User: The target is a type VII toxin-antitoxin system HepT family RNase toxin from Gammaproteobacteria, possibly one domain of it: MILAEKLESLRKCVRRLEEKRAASIAELRADQDRQDILTLNLTRAVQLCVDMATHMLTTTEEPAPATMGEAFDGLAHLGLIDSTLQTQLKAAVGFRNVAIHNYQ
The starting design, an antibody Fv numbered sequentially along each chain, is: VH: QVQLVQSGAEVKKPGASVKVSCKASGYTFTSYVIHWVRQAPGQRLEWMGWIQHELGSTRYSQKFQDRVTITRDTSTTTAYMELSSLRSEDTAVYYCALYFRSKGGTLTDIWGQGTMVTVSS VL: DIVMTQSPDSLAVSLGERATINCKSSQSLENSGNGKNYLAWYQQKPGQPPNLLIYWGSKRASGVPDRFSGSGSGTDFTLTISSLQAEDVAVYYCHQSFSDDRTFGGGTKVEIK

Computed backbone of the complex, before any changes:
């Protein structure tokens, strides 16, 4: 199932993020490999959330999202996520967009 | 092509429960939302709730939330609507429905044939 | 709970003439985030399930003839059948999906005069 596959990939990203979490900002700043692994997995996690949201919306009356953030607006309107999670996910899209620009 | 086939008509006594099935068939659908809608004779349509088939997430109408349970079986692509504590005013045709997008992104709907539930003493 | 009020309750129209059905909601159906009106129109012929005609207030569903059009915004919406055909005899319902607790209008029966 498409959602089940994406969810398992998301869980892998979350596990990887938990494994590589730095104990402090100083530790994070000192370790370029850790920064790269965390950035990659955060970026992938956000993209998977957007892909899952977009997939769920295709069988509803919600409009096709024009932006990644709009995918989460559609889920919130359907009641599948609350407004707090909606806001957090949209902020995560902002982070992902900045991270992609920084790593070109 | 997608089809929704519902279980047959039921006659129930007040206080009983009814469980209506809705089997979806169609090769290309792995994620969809099934809505349940009823219509008493000569009355307007009433939305009862929906289930997202893959996740099992549900939403219920406030009118029905205390008596309705919507479930699904992913292995048989079947959704179920169970209405408990039946009363005579629950006599209605019960429909399942879904939306999907055709080529070009235009929305369409598919409805089951309806299941008549009659509640009488 | 959003109340949907249709008018008229019934309508008799000659073949080839225009039929106009109105729907009013107790609150705005426009989502401020995407600008869409979460208002749909359904057709129900005798002995059949409903069938989607219009969504987002004005967008025709797949396979719906051009003679069906939807208009309006906010709280006031209109379904127009520009040239009534014999197969258009049905009950028409407006429906809001703006709130979690979706509701239908009372229906408008359209008949041939």
């Amino acid at each position: 199932m498409i959602l089940a596959e994406k969810l398992e990939s998301l869980r892998k990203c979350v596990r990887r993020l938990e494994e590589k979490r730095a104990a402090s900002i100083a530790e994070l700043r000192a370790d370029q490999d850790r920064q790269d692994i965390l950035t990659l997995n955060l970026t992938r996690a956000v993209q998977l959330c957007v892909d899952m949201a977009t997939h769920m919306l295709t069988t509803t009356e919600e409009p096709a999202p024009a932006t990644m953030g709009e995918a989460f607006d559609g889920l919130a309107h359907l009641g599948l996520i609350d407004s707090t999670l909606q806001t957090q996910l949209k902020a995560a899209v902002g982070f992902r967009n900045v991270a992609i620009h920084n790593y070109q | 092509q997608v089809q929704l086939v519902q279980s047959g008509a039921e006659v129930k006594k007040p206080g009983a429960s009814v469980k209506v099935s809705c089997k979806a068939s169609g090769y290309t659908f792995t994620s969809y939302v099934i809505h349940w809608v009823r219509q008493a004779p000569g009355q307007r349509l009433e939305w009862m709730g929906w289930i997202q088939h893959e996740l099992g997430s549900t939403r219920y109408s406030q009118k029905f939330q205390d008596r309705v349970t919507i479930t699904r079986d992913t292995s048989t692509t079947t959704a179920y609507m169970e209405l408990s504590s039946l009363r005579s005013e629950d006599t209605a045709v019960y429909y399942c429905a879904l939306y999907f997008r055709s080529k070009g992104g235009t929305l369409t709907d598919i409805w089951g044939q309806g299941t008549m539930v009659t509640v009488s003493s | 709970d959003i109340v949907m009020t249709q008018s008229p309750d019934s309508l008799a129209v000659s073949l080839g003439e225009r039929a106009t059905i109105n729907c009013k909601s107790s609150q705005s159906l426009e989502n401020s985030g995407n600008g869409k009106n979460y208002l749909a129109w359904y057709q129900q012929k005798p002995g059949q399930p409903p069938n989607l005609l219009i969504y987002w207030g004005s967008k025709r569903a797949s396979g719906v003839p051009d003679r069906f059009s939807g208009s309006g915004s906010g709280t006031d919406f209109t379904l127009t059948i520009s040239s009534l055909q014999a197969e258009d005899v049905a009950v028409y319902y407006c429906h809001q999906s703006f709130s979690d607790d979706r509701t239908f209008g009372g229906g408008t029966k359209v008949e041939i005069k």
Nothing here is measured: the structures are computed, and every effect described rests on an interface score from a structure prediction model.
The first design pairs H:Y32G in CDR-H1 with L:N31G in CDR-L1. What happens?

Model: It ranks worse than the template, so neither swap is kept. H:Y32 rests on target T59, while L:N31 only grazes target H77. The new complex is not placed reliably enough to read its contacts. A likely reason is that glycine leaves no side chain to cover T59, though the two swaps can't be separated.

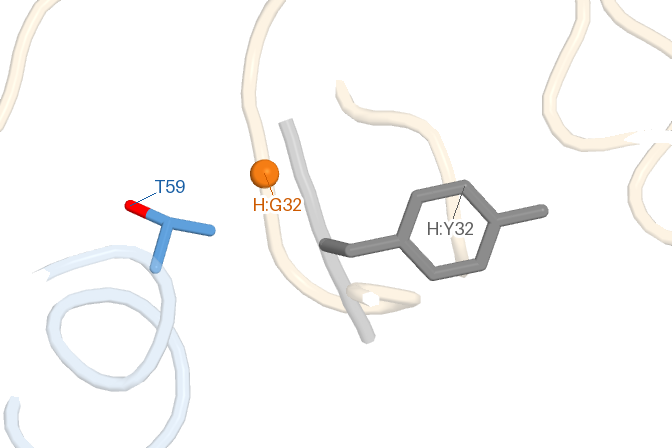
H:Y32G beside target T59, with the old side chain in gray, the new one in orange and the target in blue. These views use one predicted model apiece and draw its polar contacts as dashes; a bond that most other predictions lack is treated as absent in the text.

User: Next, H:L55R in CDR-H2 and L:Y38M in CDR-L1, on the same template?

Model: The pair scores below the template, which stays unchanged. H:L55 sits against target M56. L:Y38 lies over target E62 and H77 and also hydrogen-bonds to E62. No dependable contacts can be read for the replacements. Arginine probably suits the greasy M56 side chain poorly, but the loss of tyrosine could matter just as much.

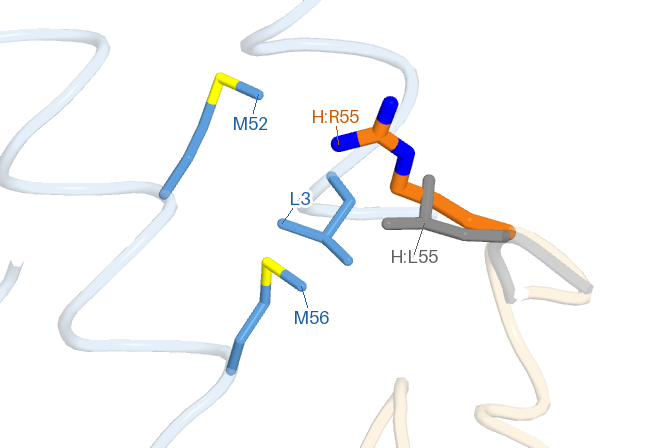
H:L55R laid onto the earlier design's pose, near target L3, M52 and M56.

User: What about two CDR-L1 swaps together, L:N31D and L:K36M?

Model: They are expected to reduce affinity, and the template stands. L:K36 lies against target P63, and L:N31 is at the fringe near target H77. The model doesn't settle on a trustworthy arrangement for the variant. Both swaps make the light chain more negative in a region that faces target E61 and E62, so charge repulsion is a plausible cause.

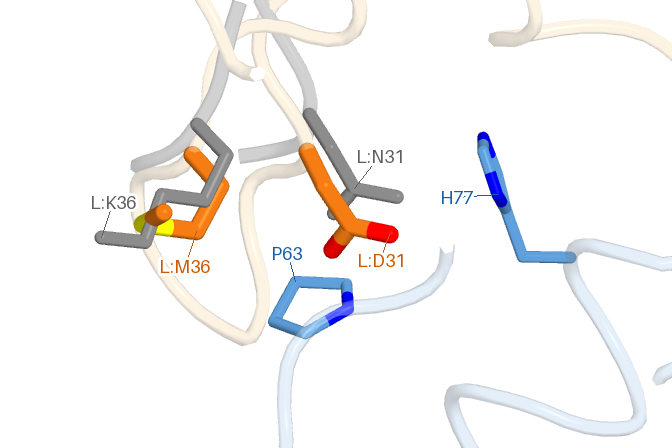
L:K36M and L:N31D, with target P63 and H77.

User: And L:Y38R in CDR-L1 with L:S97N in CDR-L3?

Model: This design ranks worse, and both swaps are dropped. Besides the contacts of L:Y38 with target E62 and H77, the template has L:S97 packing on target E61, hydrogen-bonding to it, and making a backbone hydrogen bond to H77. None of these can be confirmed in the variant. Arginine could in principle attract E62, but it lacks tyrosine's aromatic ring, which may be the larger loss.

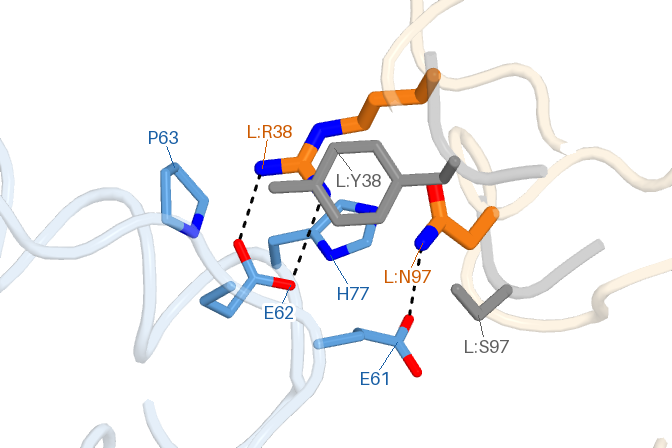
L:Y38R and L:S97N, with target E61, E62, P63 and H77.

User: Then a trio: H:Y32H in CDR-H1, L:N34D in CDR-L1 and L:F98I in CDR-L3?

Model: The trio scores below the template, so nothing carries forward. H:Y32 covers target T59, L:N34 makes slight contact with target E62 and P63, and L:F98 reaches target H77 only through a backbone hydrogen bond. The variant's interface is too uncertain to compare in detail. One reasonable suspect is L:N34D, which brings a negative charge close to E62.

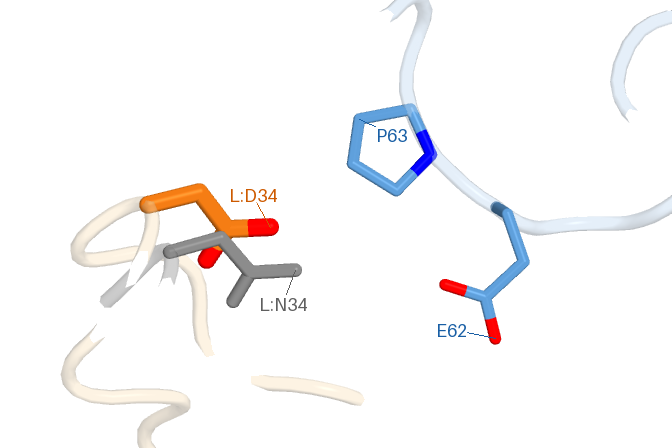
L:N34D, with target E62 and P63.

User: How does the template take H:S31V in CDR-H1 plus H:R59D in CDR-H2?

Model: Poorly: the design ranks worse and is set aside. H:S31 packs on target H55 and makes a backbone hydrogen bond to T59. H:R59 packs on target G79, and its side chain hydrogen-bonds to the G79 backbone. The prediction gives no firm contacts for either replacement. Aspartate is shorter than arginine and oppositely charged, so it may be unable to replace that G79 contact.

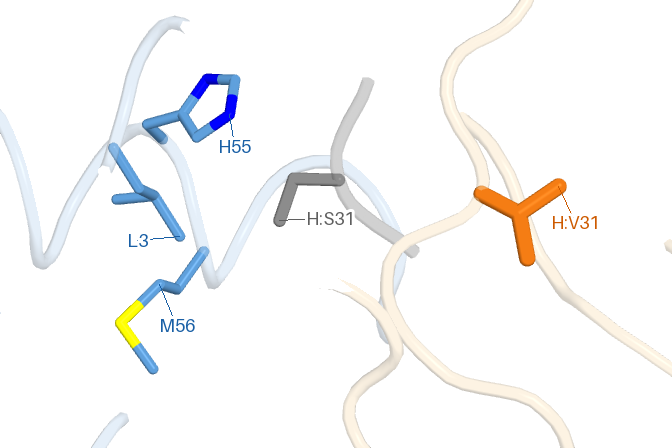
H:S31V laid onto the earlier design's pose, near target L3, H55 and M56.

User: Another trio: H:V33G in CDR-H1, L:Y38N in CDR-L1 and L:F98Y in CDR-L3?

Model: It is expected to reduce affinity, leaving the template as it was. H:V33 lightly touches target T59 and T60, L:Y38 packs on E62 and H77, and L:F98 uses its backbone to bond with H77. The modelled variant is too unsure to show what replaces these. Asparagine is polar but has no ring to spread over E62 and H77, which may contribute. The trio doesn't reveal which swap costs most.

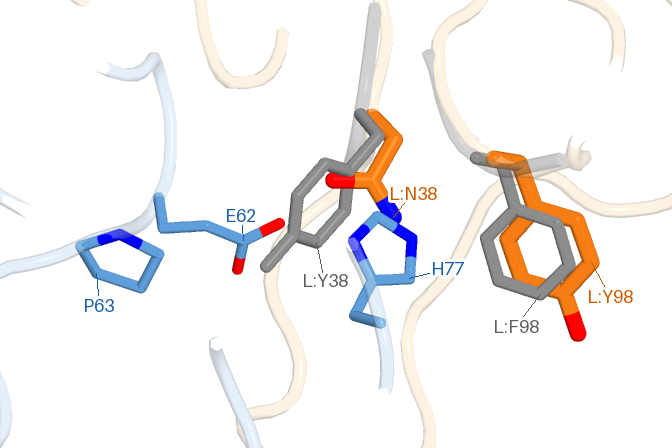
L:Y38N and L:F98Y laid onto the earlier design's pose, near target E62, P63 and H77.

User: Now L:E30L in CDR-L1 and L:F98N in CDR-L3?

Model: This design scores above the template, and both swaps are kept. L:N98 now forms a hydrogen bond with target H77 in place of the backbone bond made by L:F98. Asparagine's polar side chain plausibly suits the histidine better than a phenyl ring does. L:30 has no steady target contact before or after, so its share is unknown. Elsewhere, H:S31 gains packing on target L3, and L:Y38 gains packing on E61.

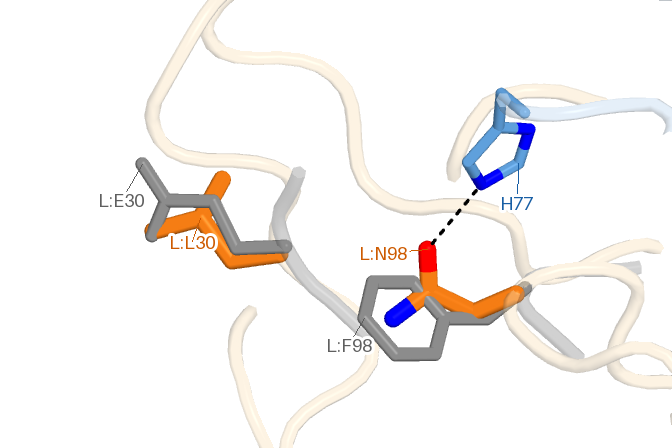
L:F98N and L:E30L, with target H77.

User: On that new template, what do H:F29L in CDR-H1, H:Y99E in CDR-H3 and L:S97V in CDR-L3 do?

Model: Together they rank far worse, and the template holds. H:F29 has no steady target contact, H:Y99 brushes target T59 and E61, and L:S97 hydrogen-bonds to E61. The variant's own contacts can't be trusted. Placing glutamate near E61 sets two negative charges close together, a likely source of trouble, although valine also gives up serine's hydrogen-bonding group.

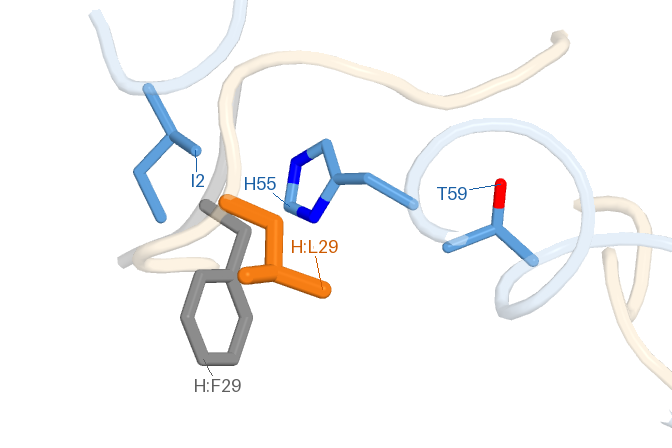
H:F29L laid onto the earlier design's pose, near target I2, H55 and T59.

User: And three heavy-chain swaps: H:V33R in CDR-H1, H:L55K in CDR-H2 and H:Y99L in CDR-H3?

Model: The predicted loss is large, so all three are rejected. In the template, H:V33 skims target T59 and T60, H:L55 packs on L3 and M56, and H:Y99 skims T59 and E61. No clear interface emerges for the variant. Lysine is a doubtful match for the apolar pair L3 and M56, and that may be part of the loss, but the three effects are tangled.

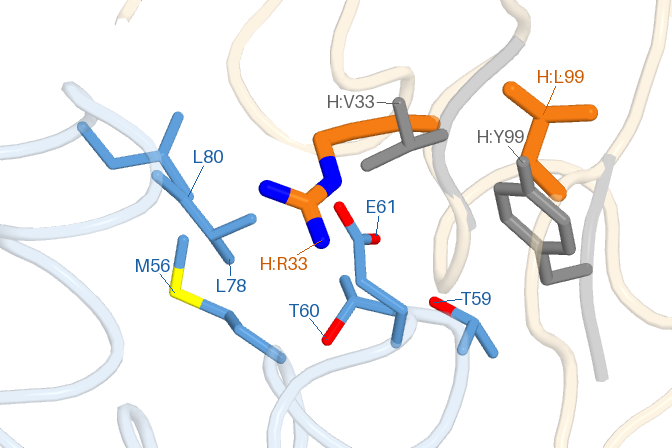
H:V33R and H:Y99L laid onto the earlier design's pose, near target M56, T59, T60, E61, L78 and L80.

User: What if H:33 becomes aromatic instead, H:V33F, alongside L:D100L in CDR-L3?

Model: This design ranks far better, and both swaps join the template. H:F33 packs firmly on target T60 and L78, where valine only grazed T59 and T60. L:L100 goes from no steady contact to a light touch on A76, H77, L78 and G79. The larger apolar ring probably covers L78 better, but L:D100L may share the credit. L:N98 also regains a backbone hydrogen bond to H77, while H:S31 loses its packing on L3.

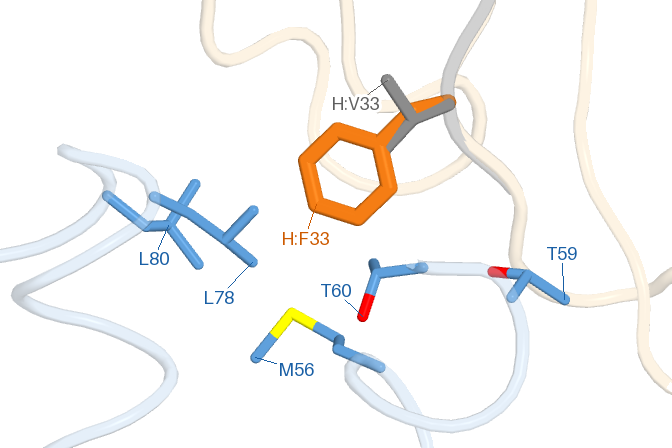
H:V33F, with target M56, T59, T60, L78 and L80.

User: With those in place, how do H:S31G and H:Y32F in CDR-H1 fare with H:S57R in CDR-H2?

Model: The design scores about level with the template, so the swaps aren't carried forward. H:G31 loses the packing on target H55 but keeps its backbone hydrogen bond to T59. H:F32 still packs on T59, which suggests that tyrosine's hydroxyl isn't essential there. H:R57 gains packing on L80 and a side-chain hydrogen bond to its backbone, yet these extra contacts bring no overall predicted gain.

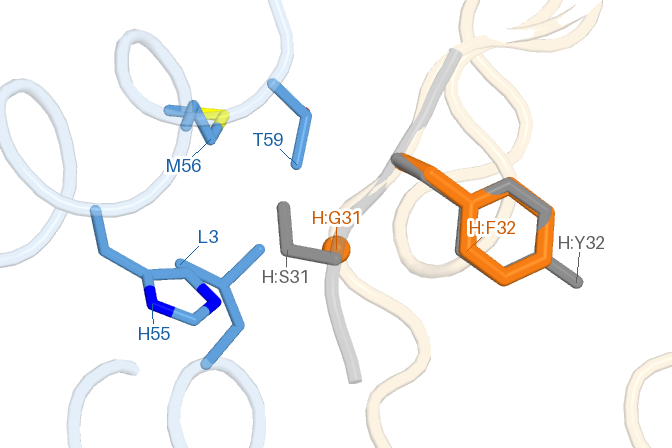
H:S31G and H:Y32F, with target L3, H55, M56 and T59.

User: Would larger aromatics help elsewhere, with H:L55W in CDR-H2 and H:L107Y in CDR-H3?

Model: No, the pair ranks far worse, and the template keeps both leucines. On paper the contacts grow: H:W55 packs on target M52 as well as L3 and M56, and H:Y107 adds packing on T60 and a hydrogen bond to the E62 backbone. L:L100 also packs on L78. Against that, H:R101 loses its hydrogen bond to the T60 backbone. That single loss hardly accounts for so large a drop; the bulk of the new rings may carry a cost that the contacts don't show.

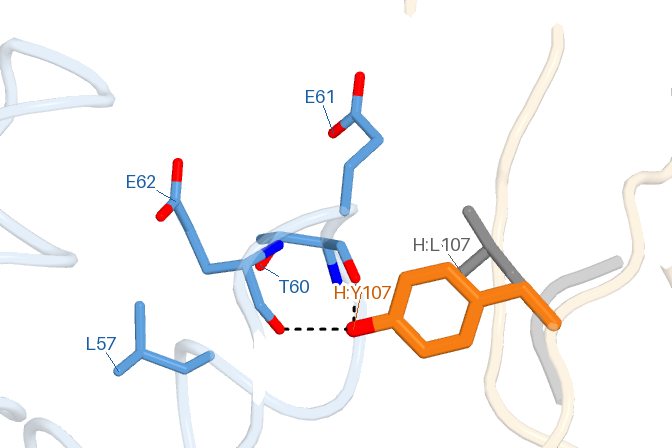
H:L107Y, with target L57, T60, E61 and E62.

User: Then H:F33I in CDR-H1 and L:Y38V in CDR-L1?

Model: They are expected to reduce affinity greatly, so H:F33 and L:Y38 remain. The first packs on target T60 and L78; the second packs on E61, E62 and H77 and hydrogen-bonds to E62. The variant yields no reliable contacts. Both swaps trade an aromatic ring for a smaller aliphatic side chain, so lost coverage is a fair inference, without saying which position suffers more.

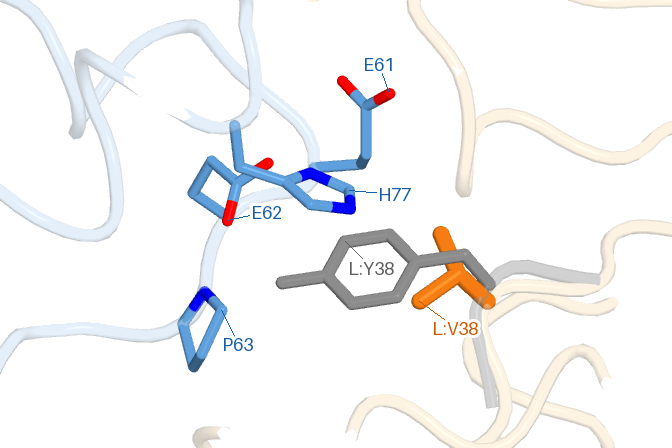
L:Y38V laid onto the earlier design's pose, near target E61, E62, P63 and H77.

User: Next comes H:E54F in CDR-H2, H:G104N in CDR-H3 and L:N31L in CDR-L1?

Model: The trio ranks better than the template, and all three swaps are kept. H:E54 packs on target L3 and hydrogen-bonds to the backbones of L3 and A4; H:F54 gives up those bonds to pack on L3, A4 and L7. L:L31 turns a faint touch on H77 into packing. An apolar ring plausibly suits the L3, A4 and L7 patch, though the gain belongs to the trio. H:N104 has no steady target contact. Around them, H:Q52 and H:L55 gain packing on L80, H:L55 loses L3, and H:S31 shifts its packing from H55 to L3.

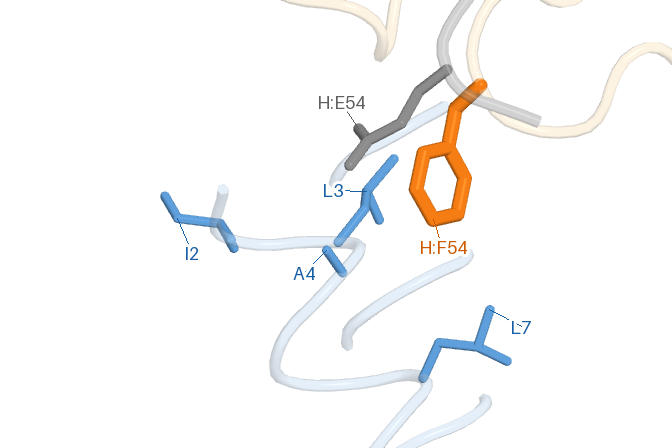
H:E54F, with target I2, L3, A4 and L7.

User: From there, H:S31G in CDR-H1 and L:Y38F in CDR-L1?

Model: There is no real change in rank, and the template stays put. H:S31 packs on target L3 and hydrogen-bonds to H55; H:G31 has only a backbone hydrogen bond to T59. L:F38 loses tyrosine's hydrogen bond to E62 but still packs on E61, E62 and H77. The retained ring may explain why this swap is tolerated when other replacements at L:38 appear only in weaker designs.

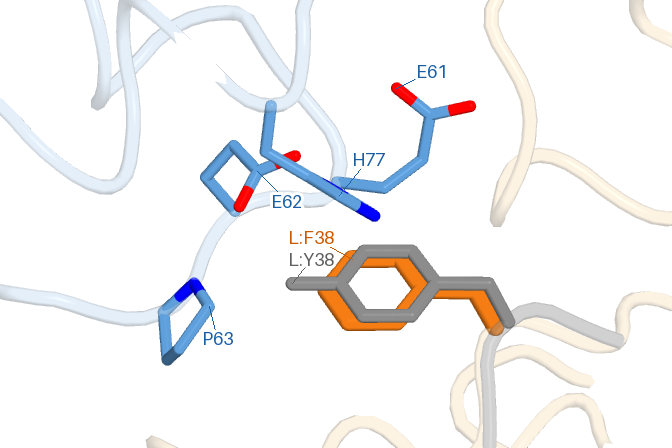
L:Y38F, with target E61, E62, P63 and H77.

User: And H:Y32V in CDR-H1 with L:R102K in CDR-L3?

Model: This one also scores on a par with the template and isn't adopted. H:V32 keeps the packing on target T59, so an aromatic ring doesn't seem necessary there. L:K102 loses the salt bridge that L:R102 makes with E61, without a clear predicted penalty for the pair. H:Y99 gains packing on E61 while L:Y38 loses it, which may help balance the result.

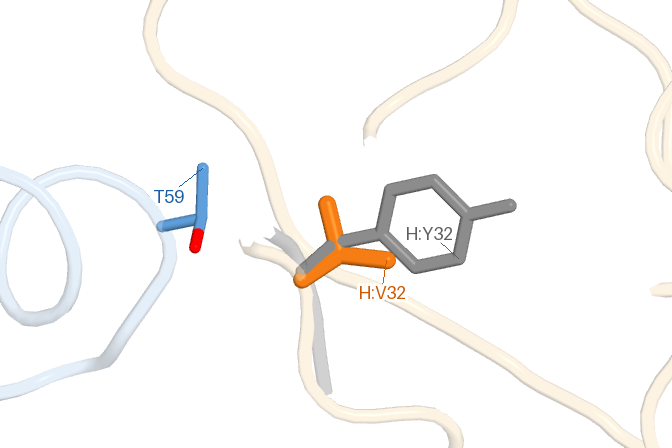
H:Y32V, with target T59.

User: What about H:Q52E in CDR-H2 and H:Y99F in CDR-H3?

Model: The design scores below the template, so both original residues stay. H:Q52 packs on target M56 and L80, but H:E52 keeps only M56. H:F99 touches T59 alone, where H:Y99 also brushed T60 and E61. In addition, H:S31 loses L3 and H:L55 loses L80. A charged glutamate may suit the apolar L80 less well than neutral glutamine, but H:Y99F could contribute too.

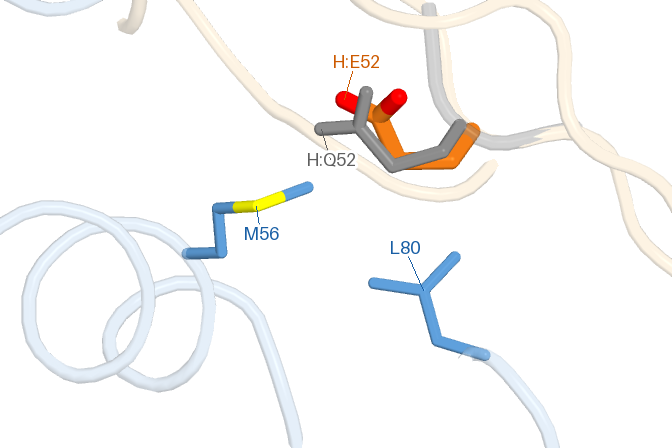
H:Q52E, with target M56 and L80.

User: Which design is best overall?

Model: The best is the template that carries H:V33F, H:E54F, H:G104N, L:E30L, L:N31L, L:F98N and L:D100L. It ranks far better than the start, and its modelled interface is confident. Its sequence is: VH: QVQLVQSGAEVKKPGASVKVSCKASGYTFTSYFIHWVRQAPGQRLEWMGWIQHFLGSTRYSQKFQDRVTITRDTSTTTAYMELSSLRSEDTAVYYCALYFRSKNGTLTDIWGQGTMVTVSS VL: DIVMTQSPDSLAVSLGERATINCKSSQSLLLSGNGKNYLAWYQQKPGQPPNLLIYWGSKRASGVPDRFSGSGSGTDFTLTISSLQAEDVAVYYCHQSNSLDRTFGGGTKVEIK

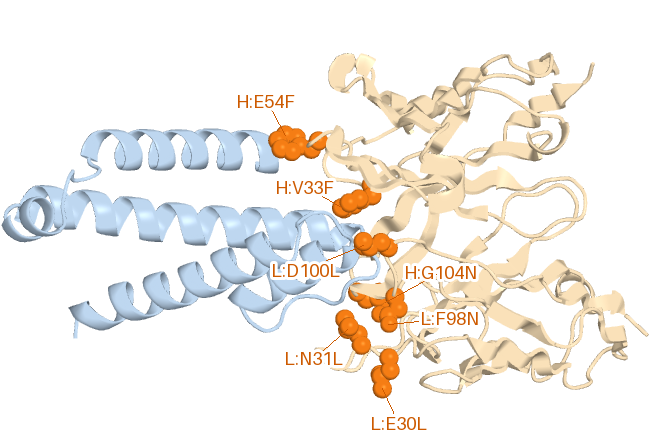
The whole final complex, with the target in pale blue, the binder in pale orange, and the side chains that differ from the start as orange spheres.

User: So what does this target want from a binder?

Model: The predictions favor apolar heavy-chain side chains over the target's greasy patches. Phenylalanine at H:33 covers T60 and L78, and glycine, arginine and isoleucine there all occur in weaker designs. Phenylalanine at H:54 suits L3, A4 and L7. Leucine at H:55 reaches M56 and L80; designs with arginine, lysine or tryptophan there all fall behind, so both charge and excess bulk look risky, though each came with other swaps.

Around H:F33, requirements vary. H:32 needs a side chain that can rest on T59, and tyrosine, phenylalanine and valine all manage it. H:31 tolerates glycine. Neutral glutamine at H:52 looks safer than glutamate, and H:R59 is worth keeping for its bond to the G79 backbone.

On the light chain, an aromatic residue at L:38 is the clearest preference: tyrosine and phenylalanine hold up, while designs with methionine, arginine, asparagine or valine fall behind. L:N98 suits H77 through hydrogen bonding, and leucine at L:31 can pack on the same histidine. Serine at L:97 is the safer choice for bonding to E61. The salt bridge from L:R102 to E61 appears dispensable.

Avoid adding negative charge near E61 and E62, since the designs with aspartate at L:31 or L:34, or glutamate at H:99, all rank lower. Don't simply count contacts either: H:L55W with H:L107Y gains several and still drops sharply. Because most swaps were tested in groups, these are preferences to test, not proven rules.